# Designing a nanobody against a YCII-related protein

The target is a YCII-related domain-containing protein from the Terrabacteria group.

Target sequence: MREYIYILKLIPRLQDAGNWSEEDQDLVKQHFVRLKEYRDEGKVILAGKTDREDEKGFGIVIFKEASDEEAEVFMKEDPAVKHGIMTAEVFPYRVALYPE

Starting nanobody, numbered sequentially along its chain: QVQLVESGGGLVQAGGSLRLSCAASGFTSRIFTVAWFRRAPGKEREFVAAIILAVHLHYYADSVKGRFTISRDHAKNTVSLQMNSLRPEDTAVYYCAATDDQEADPLVASDYNYWGQGTRVTVSA

The predicted pose of the binder on its target:
Amino acid sequence: MREYIYILKLIPRLQDAGNWSEEDQDLVKQHFVRLKEYRDEGKVILAGKTDREDEKGFGIVIFKEASDEEAEVFMKEDPAVKHGIMTAEVFPYRVALYPE
Amino acid sequence: QVQLVESGGGLVQAGGSLRLSCAASGFTSRIFTVAWFRRAPGKEREFVAAIILAVHLHYYADSVKGRFTISRDHAKNTVSLQMNSLRPEDTAVYYCAATDDQEADPLVASDYNYWGQGTRVTVSA
């Protein structure tokens, strides 16, 4: 298993809280539930986001996969990415430090 | 200790707008969810809206969907509730609440361990 990171950004429409539909909220709920499940299985190491909602805001998911191809699939199956409310890019990654 | 202070309440005519703010101080880096609850005269406290800070996830009570928007102001370290198209039945004391529990139900008042003192909103006919 190798370590990867995917970086998430909200599409511009959703950088204003007033523009969120019920469908947008349901997709983010699915996204979060999926991340919690994979964290519980040990595949997701860490997930989080910056404390901002503007164009400089982003989220991260640090995770394990067997290959670059499988890592791309894991990112693309994220409900928020798959249904186009977030954009994402995945990279090979290395966790250098863990809290003791 | 996390301390929550609400502001922005007042008197407004039906159809008008108000913006409530919840300022957090103390050891706030562990706060996971912030919510607004309200208590109308003679009624039980009810859920209004919640935001999970580490995720772009918002919840709304059915009675306020499309009229109220919960949001985070990063520069001021506040969570706000924009209330539009106000109705007399929105008259209540509004409370800000927070929890550091990632497993808390955002809709359930007893799952929140930090509470503000409340701010009064009165909507006249």

All structures and outcomes here are computational predictions, not measurements.

## CDR1 and CDR3

Problem: What happens when T33A removes a small polar side chain from the binder's CDR1?

Solution: The predicted effect is neutral. Neither threonine nor alanine keeps a steady contact with the target, so the substitution probably has little to disturb. The starting design remains the parent, meaning the best design so far, on which the next step builds.

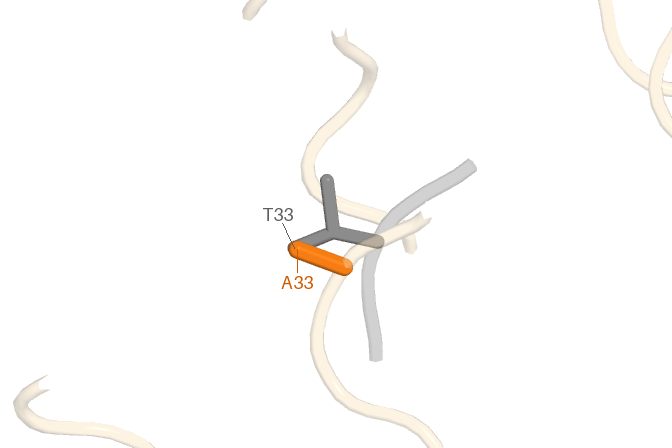
T33A has no target residue near enough to draw; close-ups show the old side chain in gray, the new one in orange and target residues in blue. Here and below, any dashes link polar atoms that lie close in one sampled model; the text counts only contacts that most of the models share.

Problem: E103D shortens an acidic side chain in the binder's CDR3 by one carbon. Does that matter?

Solution: It is predicted to stabilize the complex, and D103 is carried forward. Glutamate and aspartate each form salt bridges with target K36 and R39, so the contacts alone do not explain the gain. One possibility is that the shorter side chain gives up less freedom of motion when it pairs with these helical residues.

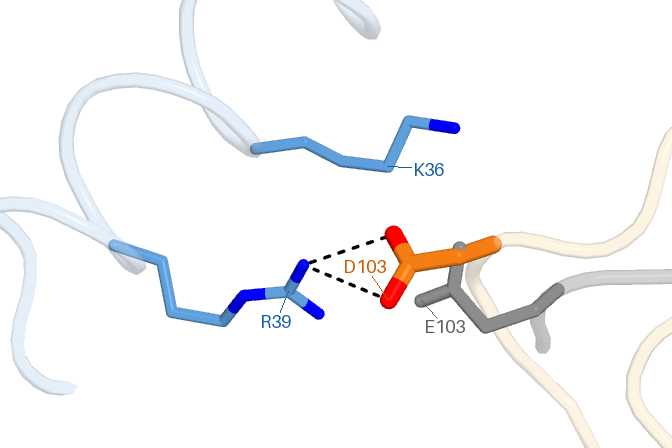
E103D beside target K36 and R39.

Problem: How does the complex respond when F32W enlarges an aromatic ring in the binder's CDR1?

Solution: The predicted effect is strongly negative, so the parent stays. Binder F32 rests against the target's own F32. Tryptophan keeps that contact, but binder Q102 loses its hydrogen bond to target R39. The larger ring may shift how the loops sit on the target.

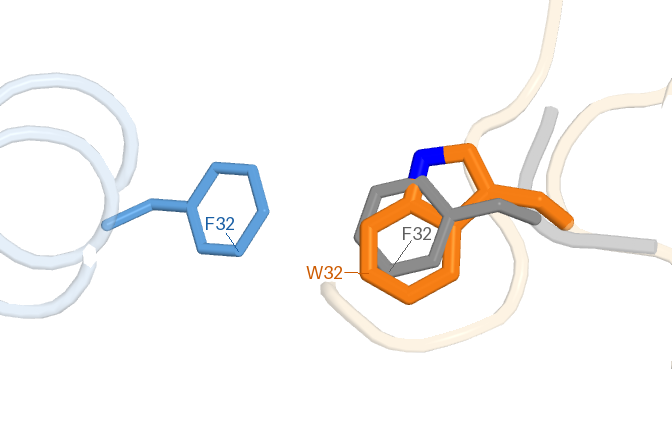
Binder substitution F32W beside the target's F32.

## CDR2 and the charged contacts of CDR3

Problem: V55M replaces a short, branched side chain in the binder's CDR2 with a longer, flexible one. What follows?

Solution: Predicted stability is about the same, and valine is retained. Both residues lie against target F32. Either nonpolar side chain suits that aromatic surface, but methionine finds no new steady partner with its added reach.

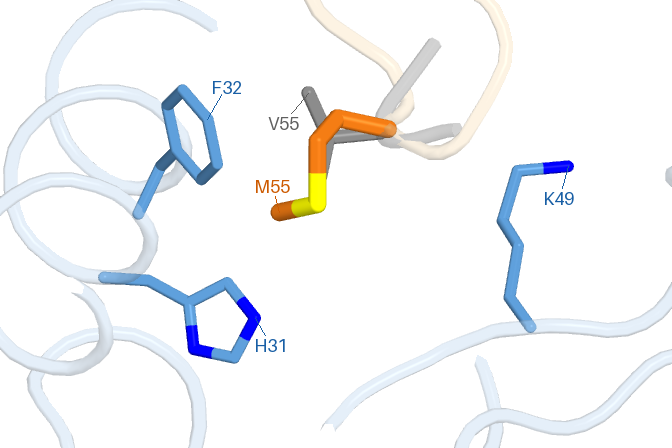
V55M with target H31, F32 and K49.

Problem: What does D103Q do by putting a neutral amide in place of the binder's CDR3 acid?

Solution: This step is predicted to destabilize the complex, and aspartate stays. The salt bridges to target K36 and R39 disappear, leaving glutamine without a lasting contact. Neighboring binder Q102 also loses its hydrogen bond to target R39. Polarity alone seems a poor replacement for negative charge at this basic patch.

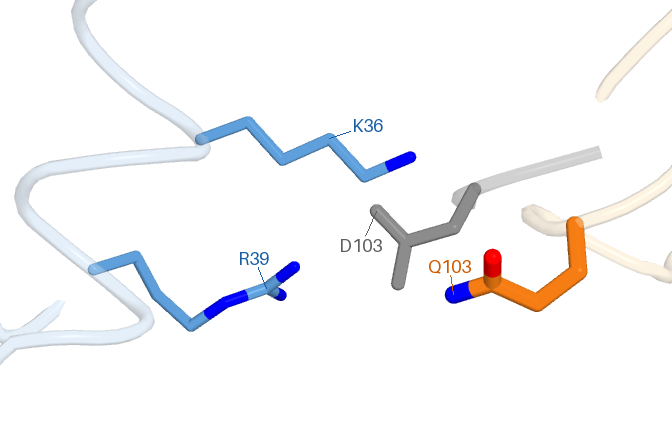
D103Q near target K36 and R39.

Problem: H56L makes a polar position in the binder's CDR2 hydrophobic. How does the design fare?

Solution: The predicted effect is neutral, leaving the parent unchanged. Histidine lies against target W20 and E53 and forms a hydrogen bond with E53. Leucine cannot make that bond, and it nestles against target K49 and E53. The new packing may roughly offset what is lost.

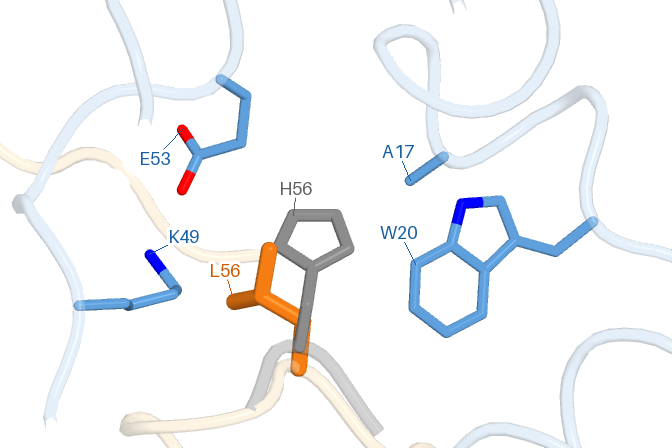
H56L among target A17, W20, K49 and E53.

Problem: And if H56N places a small amide at the same binder position?

Solution: The predicted effect is positive, so N56 joins D103 in the parent. Asparagine keeps the hydrogen bond to target E53 while giving up histidine's packing against target W20 and E53. Elsewhere, binder D103 loses its salt bridge to target K36. These losses do not account for an improvement, though a compact polar residue may simply fit here more easily.

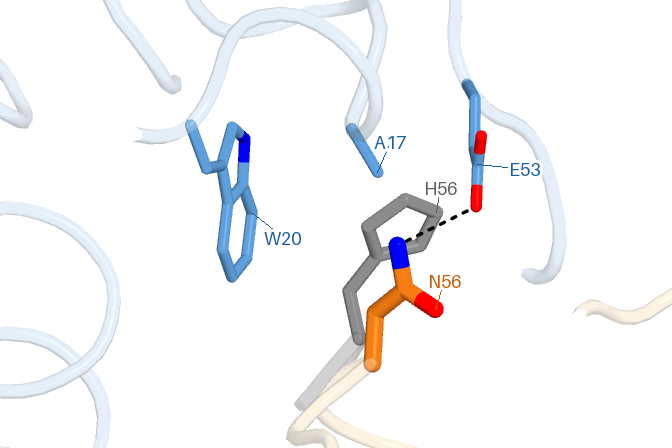
H56N with target A17, W20 and E53.

Problem: Y59W exchanges a tyrosine in the binder's CDR2 for a broader ring system. What is the result?

Solution: It is predicted to destabilize the complex greatly, and tyrosine is kept. Tyrosine only grazes target K29, whereas tryptophan presses against it. Binder H58 gains packing with target Q25, and target K36 gains a backbone hydrogen bond with binder Q102 and a salt bridge with binder D103. However, binder N56 loses its hydrogen bond to target E53. The contacts do not explain so large a penalty, and they show that a busier interface need not be a better one.

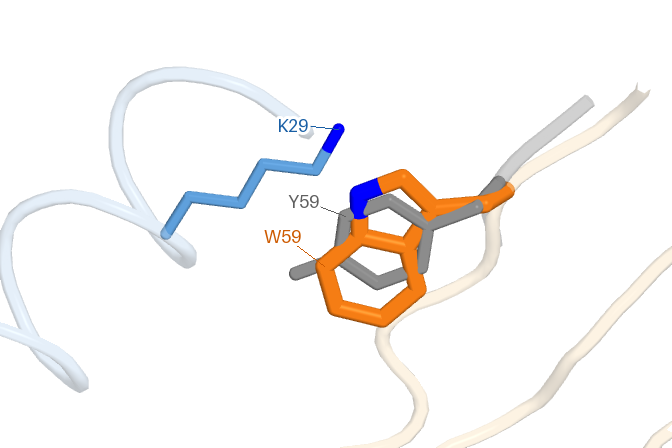
Y59W next to target K29.

Problem: With N56 now in the binder, what comes of restoring the longer CDR3 acid through D103E?

Solution: The predicted effect is negative, and the parent keeps aspartate. Here aspartate pairs with target R39 alone, while glutamate also reaches target K36, and binder Q102 gains a backbone hydrogen bond to that lysine. But glutamate also comes near the like charge of target D40. Repulsion might contribute, although the earlier comparison favored aspartate without it, which suggests a more general preference for the shorter acid.

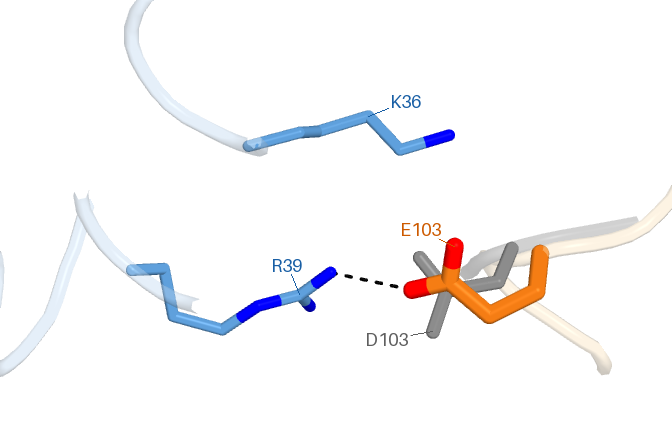
D103E alongside target K36 and R39.

## CDR2 at target V28 and K29

Problem: L57P introduces a proline into the binder's CDR2. How does that affect the complex?

Solution: The substitution is predicted to destabilize it severely and is set aside. Leucine and proline both sit against V28 and K29 on a target helix, so the partners give no explanation. Proline restricts the backbone and lacks an amide hydrogen, which may conflict with the shape this loop needs.

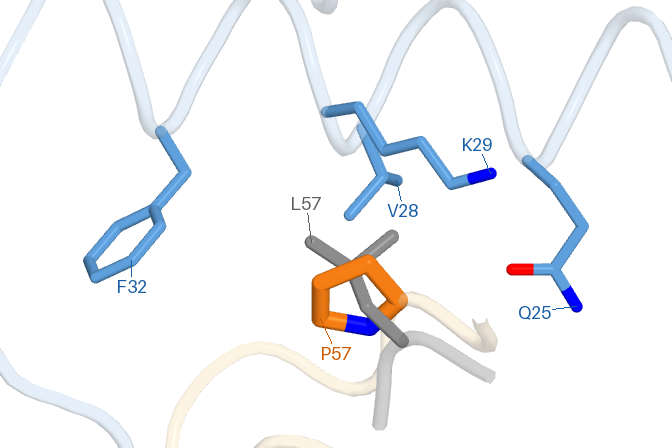
L57P with target Q25, V28, K29 and F32.

Problem: What about L57V, which gives the same binder position a shorter, branched hydrophobic residue?

Solution: Again the predicted effect is strongly negative, and leucine stays. Valine still meets target V28 and K29. Binder H58 gains packing against target Q25 and binder Q102 a backbone hydrogen bond to target K36, but the bond from binder N56 to target E53 is lost. Because valine branches right beside the backbone, it too may constrain the loop unfavorably.

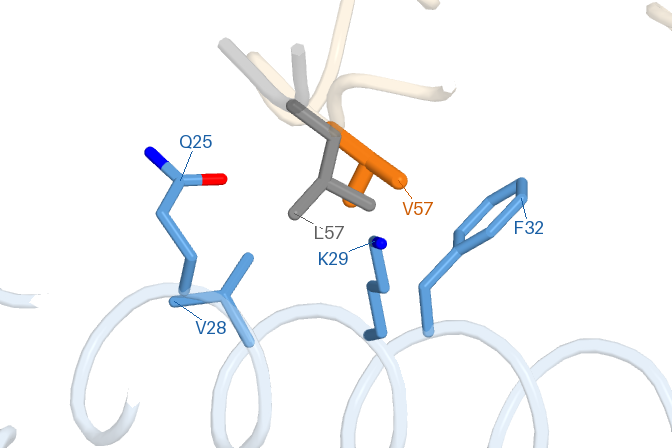
L57V near target Q25, V28, K29 and F32.

Problem: L57G removes this binder side chain altogether. How does it compare with the parent?

Solution: It is predicted to destabilize the complex, though less than proline or valine, and is not kept. Glycine merely brushes target V28 and loses leucine's contact with K29. Binder N56 settles against target E53, and binder H58 against target W20 and Q25. Hydrogen bonds are lost from binder N56, H58 and Q102 to target E53, Q25 and R39, respectively. A flexible glycine may let the loop rearrange and recover some of the missing packing.

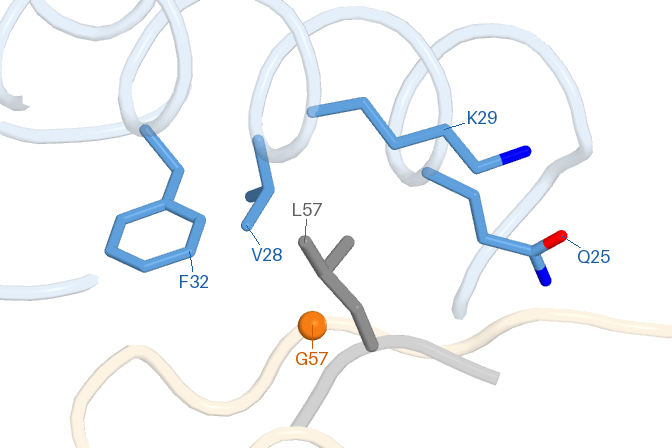
L57G beside target Q25, V28, K29 and F32.

## Across the binding loops

Problem: Back in the binder's CDR3, D103Y swaps the acid for an aromatic ring bearing a hydroxyl. What does that do?

Solution: The predicted effect is large and negative, so aspartate remains. Tyrosine forms hydrogen bonds with target R39 and D40 in place of the salt bridge to R39, and binder Q102 gains a backbone hydrogen bond to target K36. These bonds apparently cannot make up for the missing charge, and the ring's bulk may add to the cost.

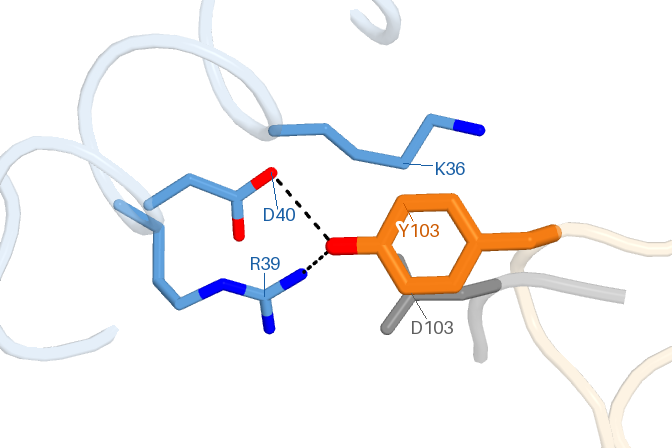
D103Y with target K36, R39 and D40.

Problem: R30S trades a long, positive side chain in the binder's CDR1 for a small, neutral one. Does the complex respond?

Solution: Its predicted stability is essentially unchanged, and the parent keeps arginine. Neither residue touches the target consistently. As at binder position 33, a change in chemistry seems to matter little when the side chain has no partner.

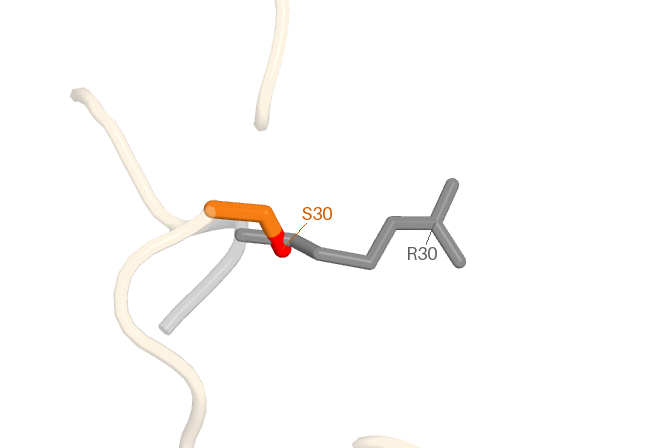
R30S, with no target residue close enough to appear.

Problem: What happens when A54D adds a negative charge to the binder's CDR2?

Solution: This step is predicted to destabilize the complex sharply, and alanine is retained. Both residues make only glancing contact with target K49, so the new acid gains no salt bridge. Meanwhile, binder N56 loses its hydrogen bond to target E53, and binder R72 its salt bridge to target D51. An unpaired carboxylate may unsettle the polar contacts around these acidic loop residues of the target.

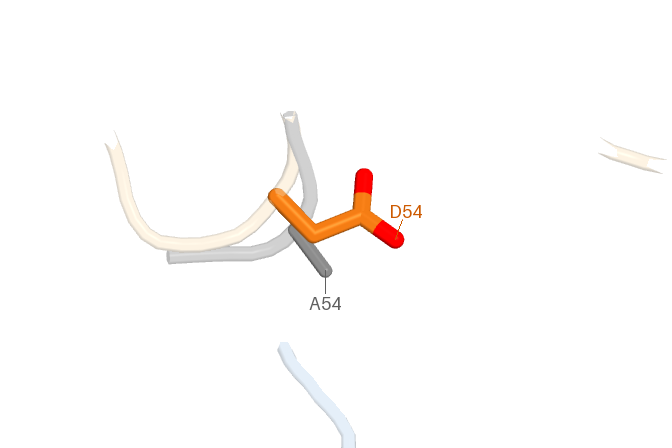
A54D, with no target residue within drawing range.

Problem: How does the CDR1 substitution F32W behave now that the parent carries N56?

Solution: Its predicted effect is once more strongly negative, and phenylalanine stays. This time tryptophan fails to hold phenylalanine's contact with target F32, and binder N56 loses its hydrogen bond to target E53. Similar outcomes in different parents suggest that the larger ring itself fits poorly, whether or not it stays in touch with the target.

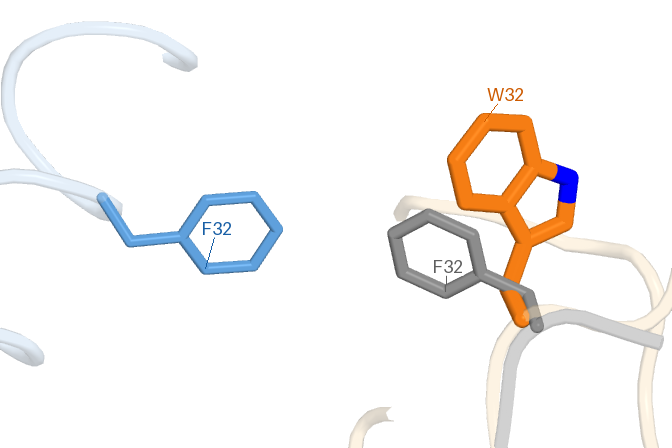
F32W in the binder, shown with target F32.

Problem: V55W puts a large aromatic side chain in place of valine in the binder's CDR2. What is the outcome?

Solution: It is predicted to stabilize the complex, and W55 enters the parent. Valine touches only target F32, whereas tryptophan spreads across the helical residues H31, F32 and L35. Binder N56 exchanges its hydrogen bond to target E53 for a backbone hydrogen bond with target Q25, and binder D103 regains its salt bridge to target K36. The broad, rigid ring probably covers this largely nonpolar surface in a way that neither valine nor methionine does.

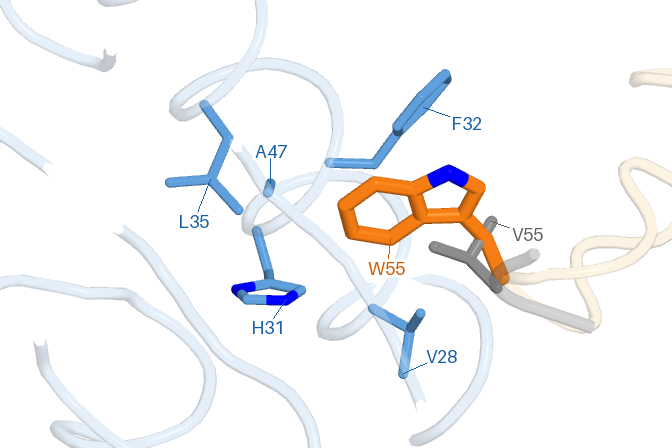
V55W among target V28, H31, F32, L35 and A47.

## The assembled interface

The best design overall carries E103D, H56N and V55W. Together they are predicted to stabilize the complex greatly relative to the start, and the interface is modelled with confidence.

Final sequence: QVQLVESGGGLVQAGGSLRLSCAASGFTSRIFTVAWFRRAPGKEREFVAAIILAWNLHYYADSVKGRFTISRDHAKNTVSLQMNSLRPEDTAVYYCAATDDQDADPLVASDYNYWGQGTRVTVSA

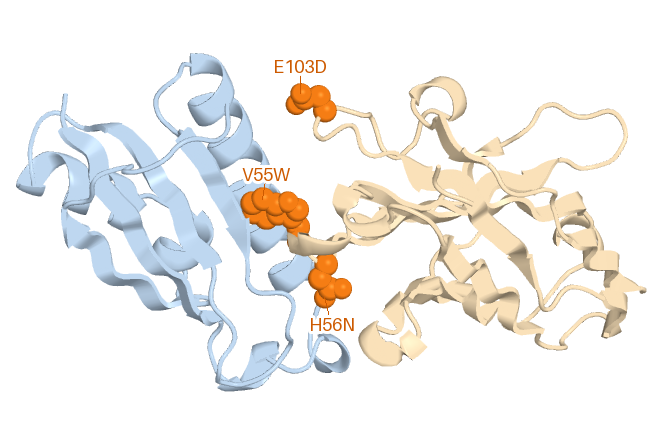
The whole final complex, with the target in pale blue, the binder in pale orange and the side chains that differ from the start as orange spheres.

## What this target wants from a binder

The predictions favor closely fitted hydrophobic packing around target F32, supplied by binder F32, I52, W55 and L57. Size must be judged position by position: tryptophan helps at binder position 55 but is strongly disfavored at 32 and 59, where phenylalanine and tyrosine do better. At binder position 57, leucine is preferred over glycine and especially over valine or proline.

Opposite target K36 and R39, the predictions favor a short acid at binder position 103, with binder Q102 forming a hydrogen bond alongside. Aspartate outperforms glutamate, glutamine and tyrosine, even though it too lies near target D40 in the final model.

Near the target's loops, the modelled preference is for a compact asparagine at binder position 56 and for alanine over aspartate at 54. Binder framework residues R72 and H74 engage target D51, and binder H58 holds target Q25, though no step tests them directly. Substitutions at binder positions 30 and 33, which lack steady partners, make little predicted difference. Overall, the predictions favor preserving the charge pairing of CDR3 and the shape of CDR2, avoiding a new unpaired acid in CDR2, and adding bulk only where the target offers a broad surface to receive it.